Biochemist: The starting design is a 75-residue minibinder against tRNA-specific adenosine deaminase 2 from jawed vertebrates.

Target: MTEEIQNWMHKAFQMAQDALNNGEVPVGCLMVYDNQVVGKGRNEVNETKNATRHAEMVAIDQVLDWCEKNSKKSRDVFENIVLYVTVEPCIMCAGALRLLKIPLVVYGCRNERFGGCGSVLNVAGDNIPDTGTEFKYIGGYQAEKAVELLKTFYKQENPNAPRSKVRKKE

Starting design: QSPFSFEKMFQLLVNILKKFAVSDSPDAVPFKVNIAGEKATLLIKKKDRKIAEKIVEQFRDFLEAFYELLKKANQ

The two are predicted to dock like this:
Amino acid sequence: MTEEIQNWMHKAFQMAQDALNNGEVPVGCLMVYDNQVVGKGRNEVNETKNATRHAEMVAIDQVLDWCEKNSKKSRDVFENIVLYVTVEPCIMCAGALRLLKIPLVVYGCRNERFGGCGSVLNVAGDNIPDTGTEFKYIGGYQAEKAVELLKTFYKQENPNAPRSKVRKKE
Amino acid sequence: QSPFSFEKMFQLLVNILKKFAVSDSPDAVPFKVNIAGEKATLLIKKKDRKIAEKIVEQFRDFLEAFYELLKKANQ
Repeated sequence: MTEEIQNWMHKAFQMAQDALNNGEVPVGCLMVYDNQVVGKGRNEVNETKNATRHAEMVAIDQVLDWCEKNSKKSRDVFENIVLYVTVEPCIMCAGALRLLKIPLVVYGCRNERFGGCGSVLNVAGDNIPDTGTEFKYIGGYQAEKAVELLKTFYKQENPNAPRSKVRKKE
Repeated sequence: QSPFSFEKMFQLLVNILKKFAVSDSPDAVPFKVNIAGEKATLLIKKKDRKIAEKIVEQFRDFLEAFYELLKKANQ
């Protein structure tokens, strides 16, 4: 049980490292259905110049492709997915996960600035009418490692140019 | 195809913001959202304005990217 979660989270952290190595916010994730990875993602926002390319959204697109190729109803697949992600989903992503009715999210560190699973707002667990189904979440898996990756990214991004940290919120 | 559209994600934003909505409160102020021409207005307490703005910011970049994708699809 715990060993299984650690194995999936290890793979999610490899994707977070890949994001870091490519100048992206180091978030990585896996969507696991029936004990197999049916979608995986890392942040691609800077690389693609597309704000929709957060790790979770990248993974969702892959699940949709997988469903089409395997003649599965996407609704049935998403309702039986566990999301493993290195950082607590933000409010927007948590809302999207509710709409998909994903039942469980396992995450590494909290997202204290934008977190939608209890840090800023509890989009995951709150009663929000007409917004899919609340989901369960469990955090803290290698949280210190997730934080170190984030710290490394923000030092690399802006040692001299305060473009995204100083006057602007994220 | 995709379970997400600009309209669905905008409605999601509004539904989340409704957690702060009040009616006929003397300390309520209008809170307006305008993203890519889609508009909504809610009455919220003045103390909740900052968190409401924070929520809108998270959705703005995402929704504007969807709007740009729709523009490309119409070409």

How does it sit?

Structural biologist: All structures and binding effects here are computed predictions, not experimental findings. Two binder helices cover a hydrophobic patch around the target's Ile91 and Met92, where binder Gln58 hydrogen-bonds to the backbone. The binder's Phe4, in a loop, rests against target Ile60, Ala96, Leu99 and Leu100, and its Lys19 forms a salt bridge with target Asp126.

Biochemist: Does Q58N bring stronger predicted binding than the starting design?

Structural biologist: Yes, much stronger. Asn58 keeps the hydrogen bonds to the backbone of target Ile91 and Met92, still touches Phe114, and adds Cys90. Binder Leu12 and Phe62 gain contacts with target Met92 and Cys93, respectively, so the shorter amide may let the helices settle closer. This becomes the parent sequence.

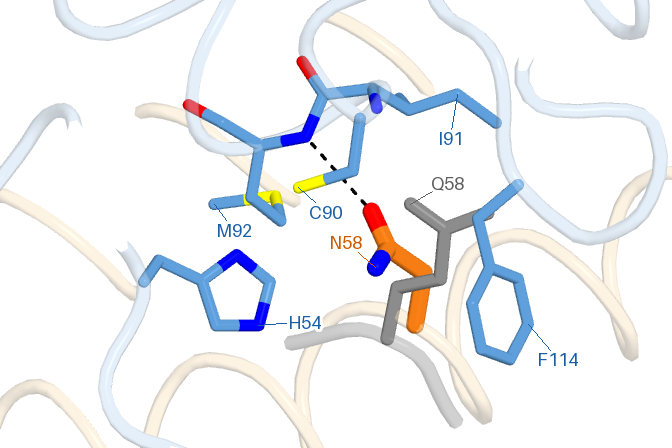
Q58N near target Cys90, Ile91, Met92 and Phe114, with the old side chain gray, the new one orange and target residues blue. In every panel, a dashed line is a polar contact in that particular model; a bond that most other predictions lack is treated as absent in the text.

Biochemist: Would you class L69I as affinity-enhancing, affinity-reducing or neutral in the predictions?

Structural biologist: Strongly affinity-reducing, as modelled. Leu69 lies against target Met57 and Val58, whereas Ile69 meets Ile60 and Leu64 in a shifted pose. Binder Phe4 loses target Ala96, and binder Leu12 loses target Met92. Branching near the backbone may disturb how the helix sits. Leucine stays.

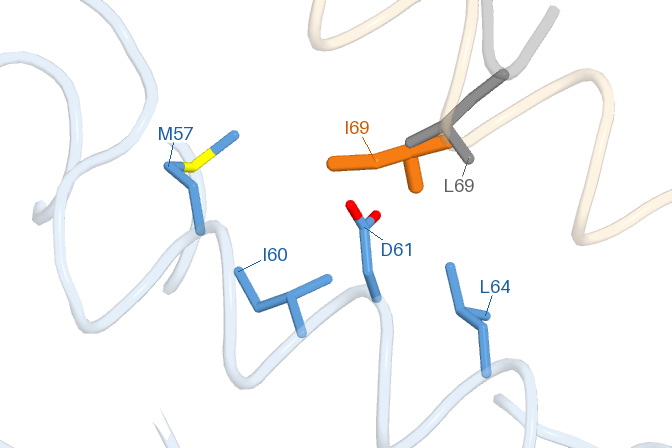
L69I near target Met57, Ile60 and Leu64, with the old binder laid onto the new pose.

Biochemist: Is S5T an improvement or a regression over the parent sequence?

Structural biologist: A predicted improvement, and it carries forward. Neither serine nor threonine at this loop position touches the target consistently, so the contacts don't explain the gain.

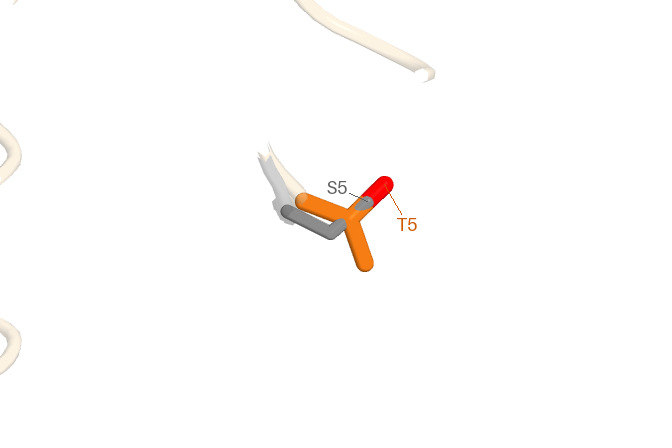
S5T, with no target residue close enough to draw.

Biochemist: Is L12S expected to strengthen binding?

Structural biologist: No, predicted binding weakens. Leu12, on the first helix, fits against target Gly95, Leu99 and Thr131, while serine only grazes Met92 and Leu99. A small polar group probably leaves this greasy surface poorly covered, so leucine remains.

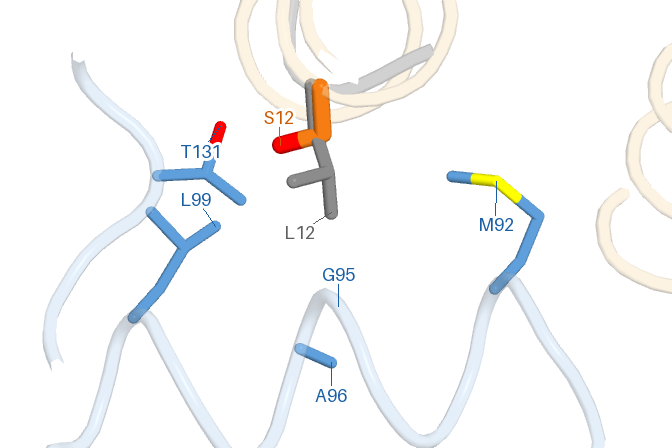
L12S near target Met92, Gly95, Leu99 and Thr131.

Biochemist: How would you classify F4V/K19Y/N58V for predicted affinity?

Structural biologist: As sharply reducing it. Val4 only brushes the hydrophobic patch that Phe4 covers. Tyr19 touches target Ile128 but gives up the salt bridge to Asp126. Val58 meets target Met92 and Phe114 without asparagine's hydrogen bonds, and the pose shifts. Each loss could matter, but this round cannot separate them. None of the mutations is kept.

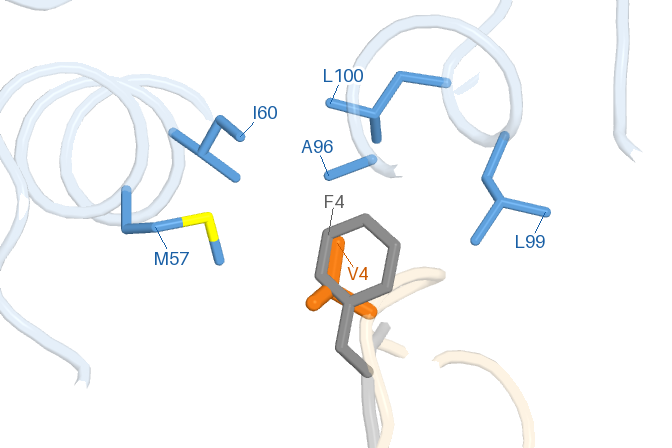
F4V near target Met57, Ile60, Ala96, Leu99 and Leu100.

Biochemist: Is L70E a step forward or back?

Structural biologist: Forward, by prediction, and it joins the parent sequence. Neither residue at this second-helix position has a steady partner on the target. Binder Asp61 gains a salt bridge with target Lys169, but whether that indirect change explains the benefit is unclear.

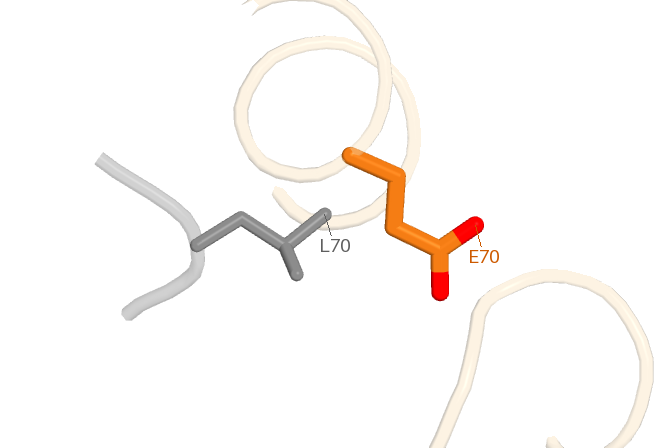
L70E, with the old binder laid onto the new pose and no target residue near enough to draw.

Biochemist: Does I55R give stronger modelled binding?

Structural biologist: No, it is predicted to be far weaker. Ile55, on the second helix, nestles against target Ile91 and Leu121. With arginine, the binder cannot be placed reliably, so its contacts are unknown. A long, charged side chain presumably suits this hydrophobic spot poorly. Isoleucine stays.

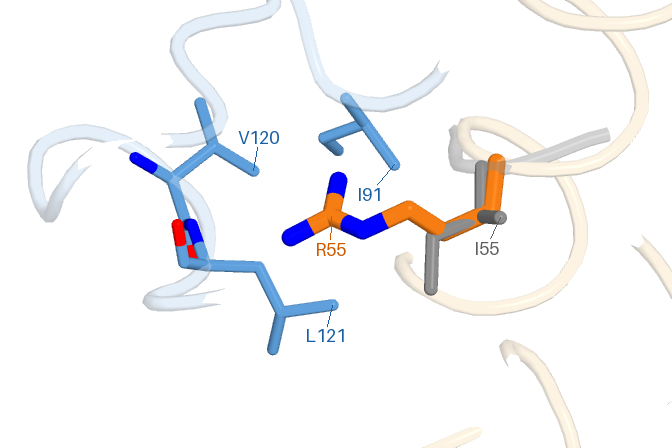
I55R laid onto the earlier design's pose, near target Ile91, Val120 and Leu121.

Biochemist: Is K54Y predicted to enhance affinity, reduce it or leave it alone?

Structural biologist: To reduce it greatly, so it is dropped. Lys54 hydrogen-bonds to the backbone of target Arg113 and touches Phe114 and Val120; tyrosine keeps only Phe114. Binder Asp61 also loses its salt bridge. The bulky ring may fit badly, though the lost contacts alone don't establish the cause.

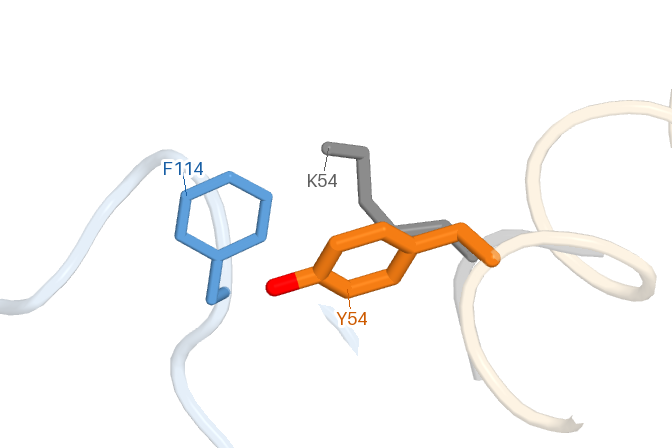
K54Y near target Phe114, with the old binder laid onto the new pose.

Biochemist: Is F62M an improvement or a regression?

Structural biologist: Neither; it is predicted to perform about on par. Methionine keeps this second-helix position's contacts with target Thr52, Met57 and Met92 and adds His54, apparently standing in for the ring. Binder Asp61 loses its salt bridge here too, with no evident net cost. The parent sequence is unchanged.

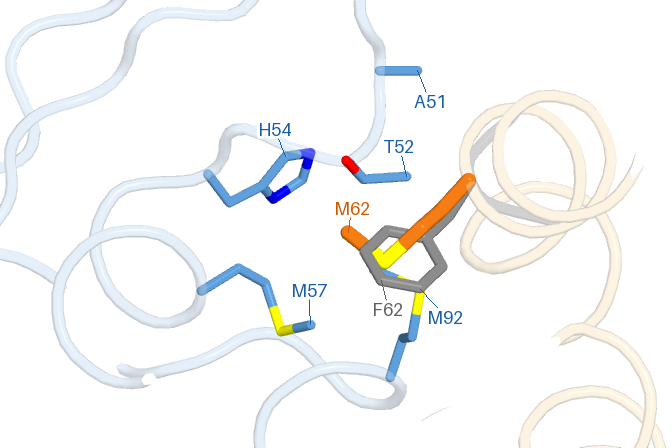
F62M near target Thr52, His54, Met57 and Met92.

Biochemist: Does F62Q bring about stronger predicted binding?

Structural biologist: No, computed binding roughly matches the parent sequence. Glutamine keeps target Met92 and trades Thr52 and Met57 for Ala51. The site seems not to require an aromatic ring, although Phe62 is retained.

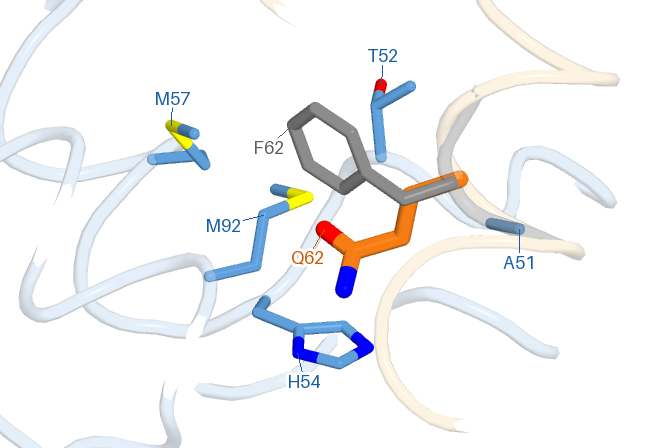
F62Q near target Ala51, Thr52, Met57 and Met92.

Biochemist: How do you classify K54I/F66L/L69Q?

Structural biologist: Affinity-enhancing in the predictions, and all three mutations carry forward. In the parent sequence, Leu69 now only skims the target's Asn50 and Thr52, whereas Gln69 hydrogen-bonds to both. Leu66 touches target Thr52 as phenylalanine does. Ile54 keeps only target Phe114, just as tyrosine does, so the bond to target Arg113 appears dispensable. Glutamine plausibly suits that polar loop, but no single mutation can take the credit.

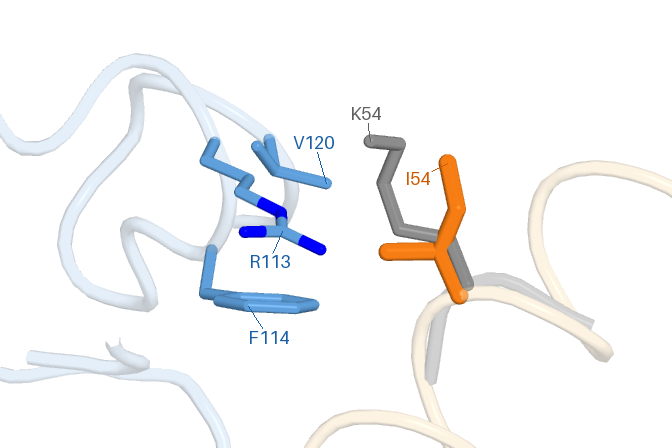
K54I near target Arg113, Phe114 and Val120.

Biochemist: Does A65E improve on the parent sequence or fall behind it?

Structural biologist: Neither; predicted binding is about level. Ala65 touches target Ala51, and glutamate also reaches Asn50 and Thr52. Binder Asn15 gains a hydrogen bond to target Thr131, while binder Gln69 loses its bond to target Thr52. These changes may cancel out, and alanine stays.

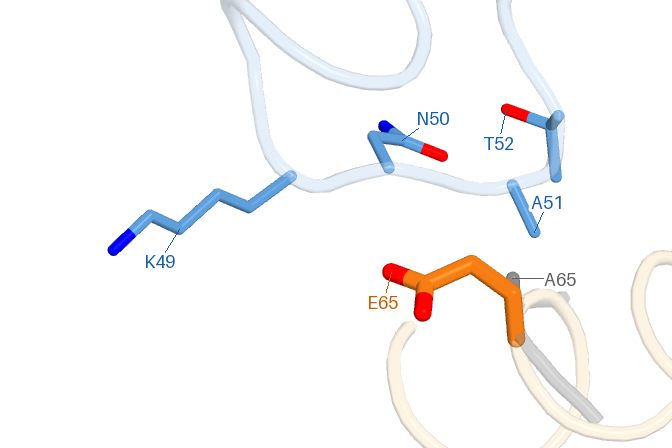
A65E near target Asn50, Ala51 and Thr52.

Biochemist: Is stronger binding expected from N58D?

Structural biologist: No, the prediction is much the same. Aspartate preserves the contacts with target Cys90 and Phe114 and the hydrogen bonds to the backbone of Ile91 and Met92. That suggests length and hydrogen bonding matter more here than charge. Asn58 remains.

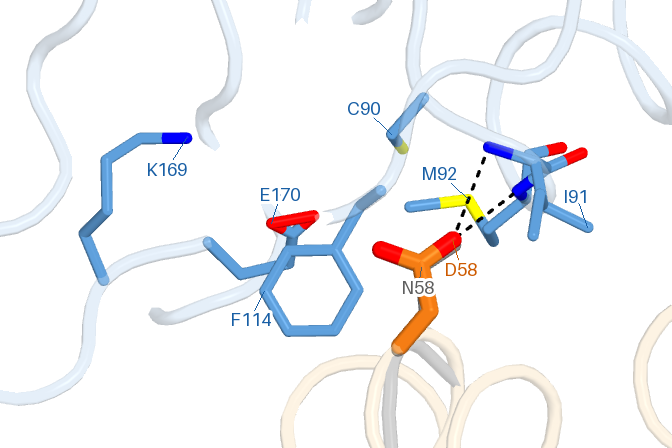
N58D near target Cys90, Ile91, Met92 and Phe114.

Biochemist: Is Q1W/N58I/A65W enhancing, reducing or neutral for modelled affinity?

Structural biologist: It reduces modelled affinity by a wide margin and is set aside. Gln1 brushes target Leu64, while Trp1 finds no lasting contact. Trp65 meets target Thr52 instead of Ala51. Ile58 lies against target Ile91, Met92 and Phe114 without hydrogen bonds, and binder Glu57 loses target Arg113 and Phe114. The Val58 variant shares those losses, which casts suspicion on position 58, though neither round isolates it.

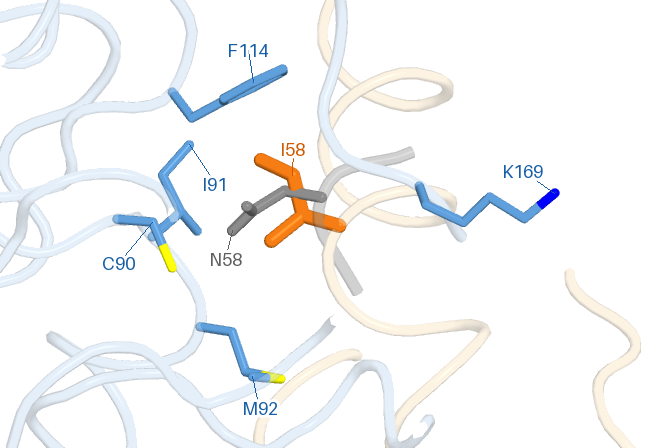
N58I near target Cys90, Ile91, Met92 and Phe114.

Biochemist: Is F20Y an improvement or a regression?

Structural biologist: Neither; it is predicted to do about as well. Phe20, on the first helix, leans on target Leu121, which tyrosine touches only lightly. Binder Ile51 picks up that target residue as binder Lys19 lets it go, perhaps evening things out. Phenylalanine stays.

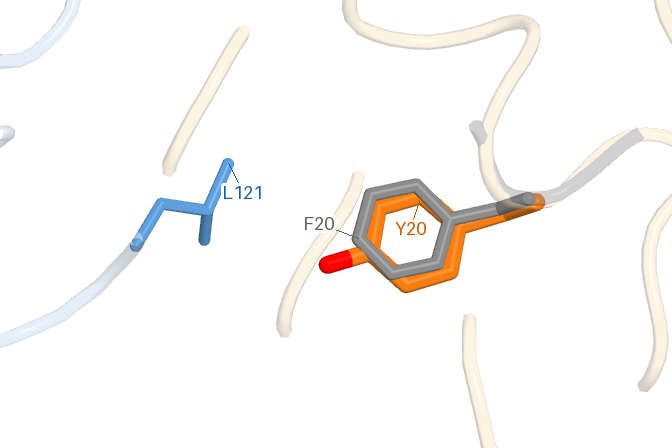
F20Y near target Leu121.

Biochemist: Which design ranks best overall?

Structural biologist: The S5T/K54I/Q58N/F66L/L69Q/L70E variant, which has a confidently modelled interface and is predicted to bind far better than the start.

Its sequence: QSPFTFEKMFQLLVNILKKFAVSDSPDAVPFKVNIAGEKATLLIKKKDRKIAEIIVENFRDFLEALYEQEKKANQ

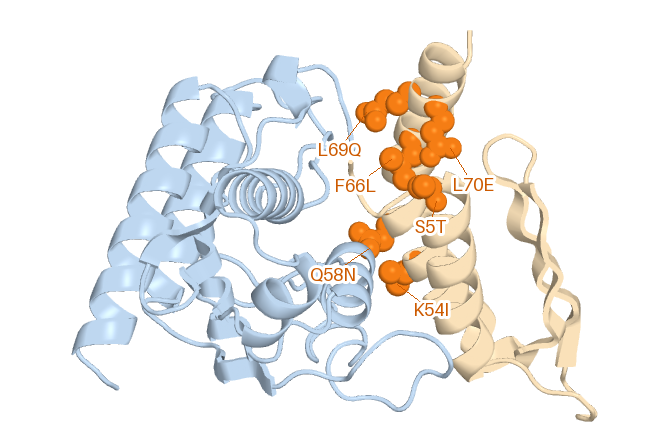
The whole final complex, with the target pale blue, the binder pale orange and side chains that differ from the start as orange spheres.

Biochemist: What does this target want from a binder?

Structural biologist: The predictions favor a short hydrogen-bonding side chain at binder position 58, asparagine or aspartate, facing the backbone of target Ile91 and Met92. Around it they favor hydrophobic cover from the binder's Leu12 and Ile55, and probably Phe4. Binder Met9, Ile16 and Phe59 extend that cover but are untested.

At the edges, the best design pairs its Lys19 with target Asp126, its Glu57 with target Arg113, and its Gln69 with target Asn50 and Thr52, though their separate contributions are unknown. Binder positions 20, 62 and 65 tolerate some variation, and its Thr5 and Glu70 help without steady contact.

The predictions argue against serine at binder position 12, arginine at 55, tyrosine at 54, isoleucine at 69 and, less certainly, branched hydrophobic side chains at 58.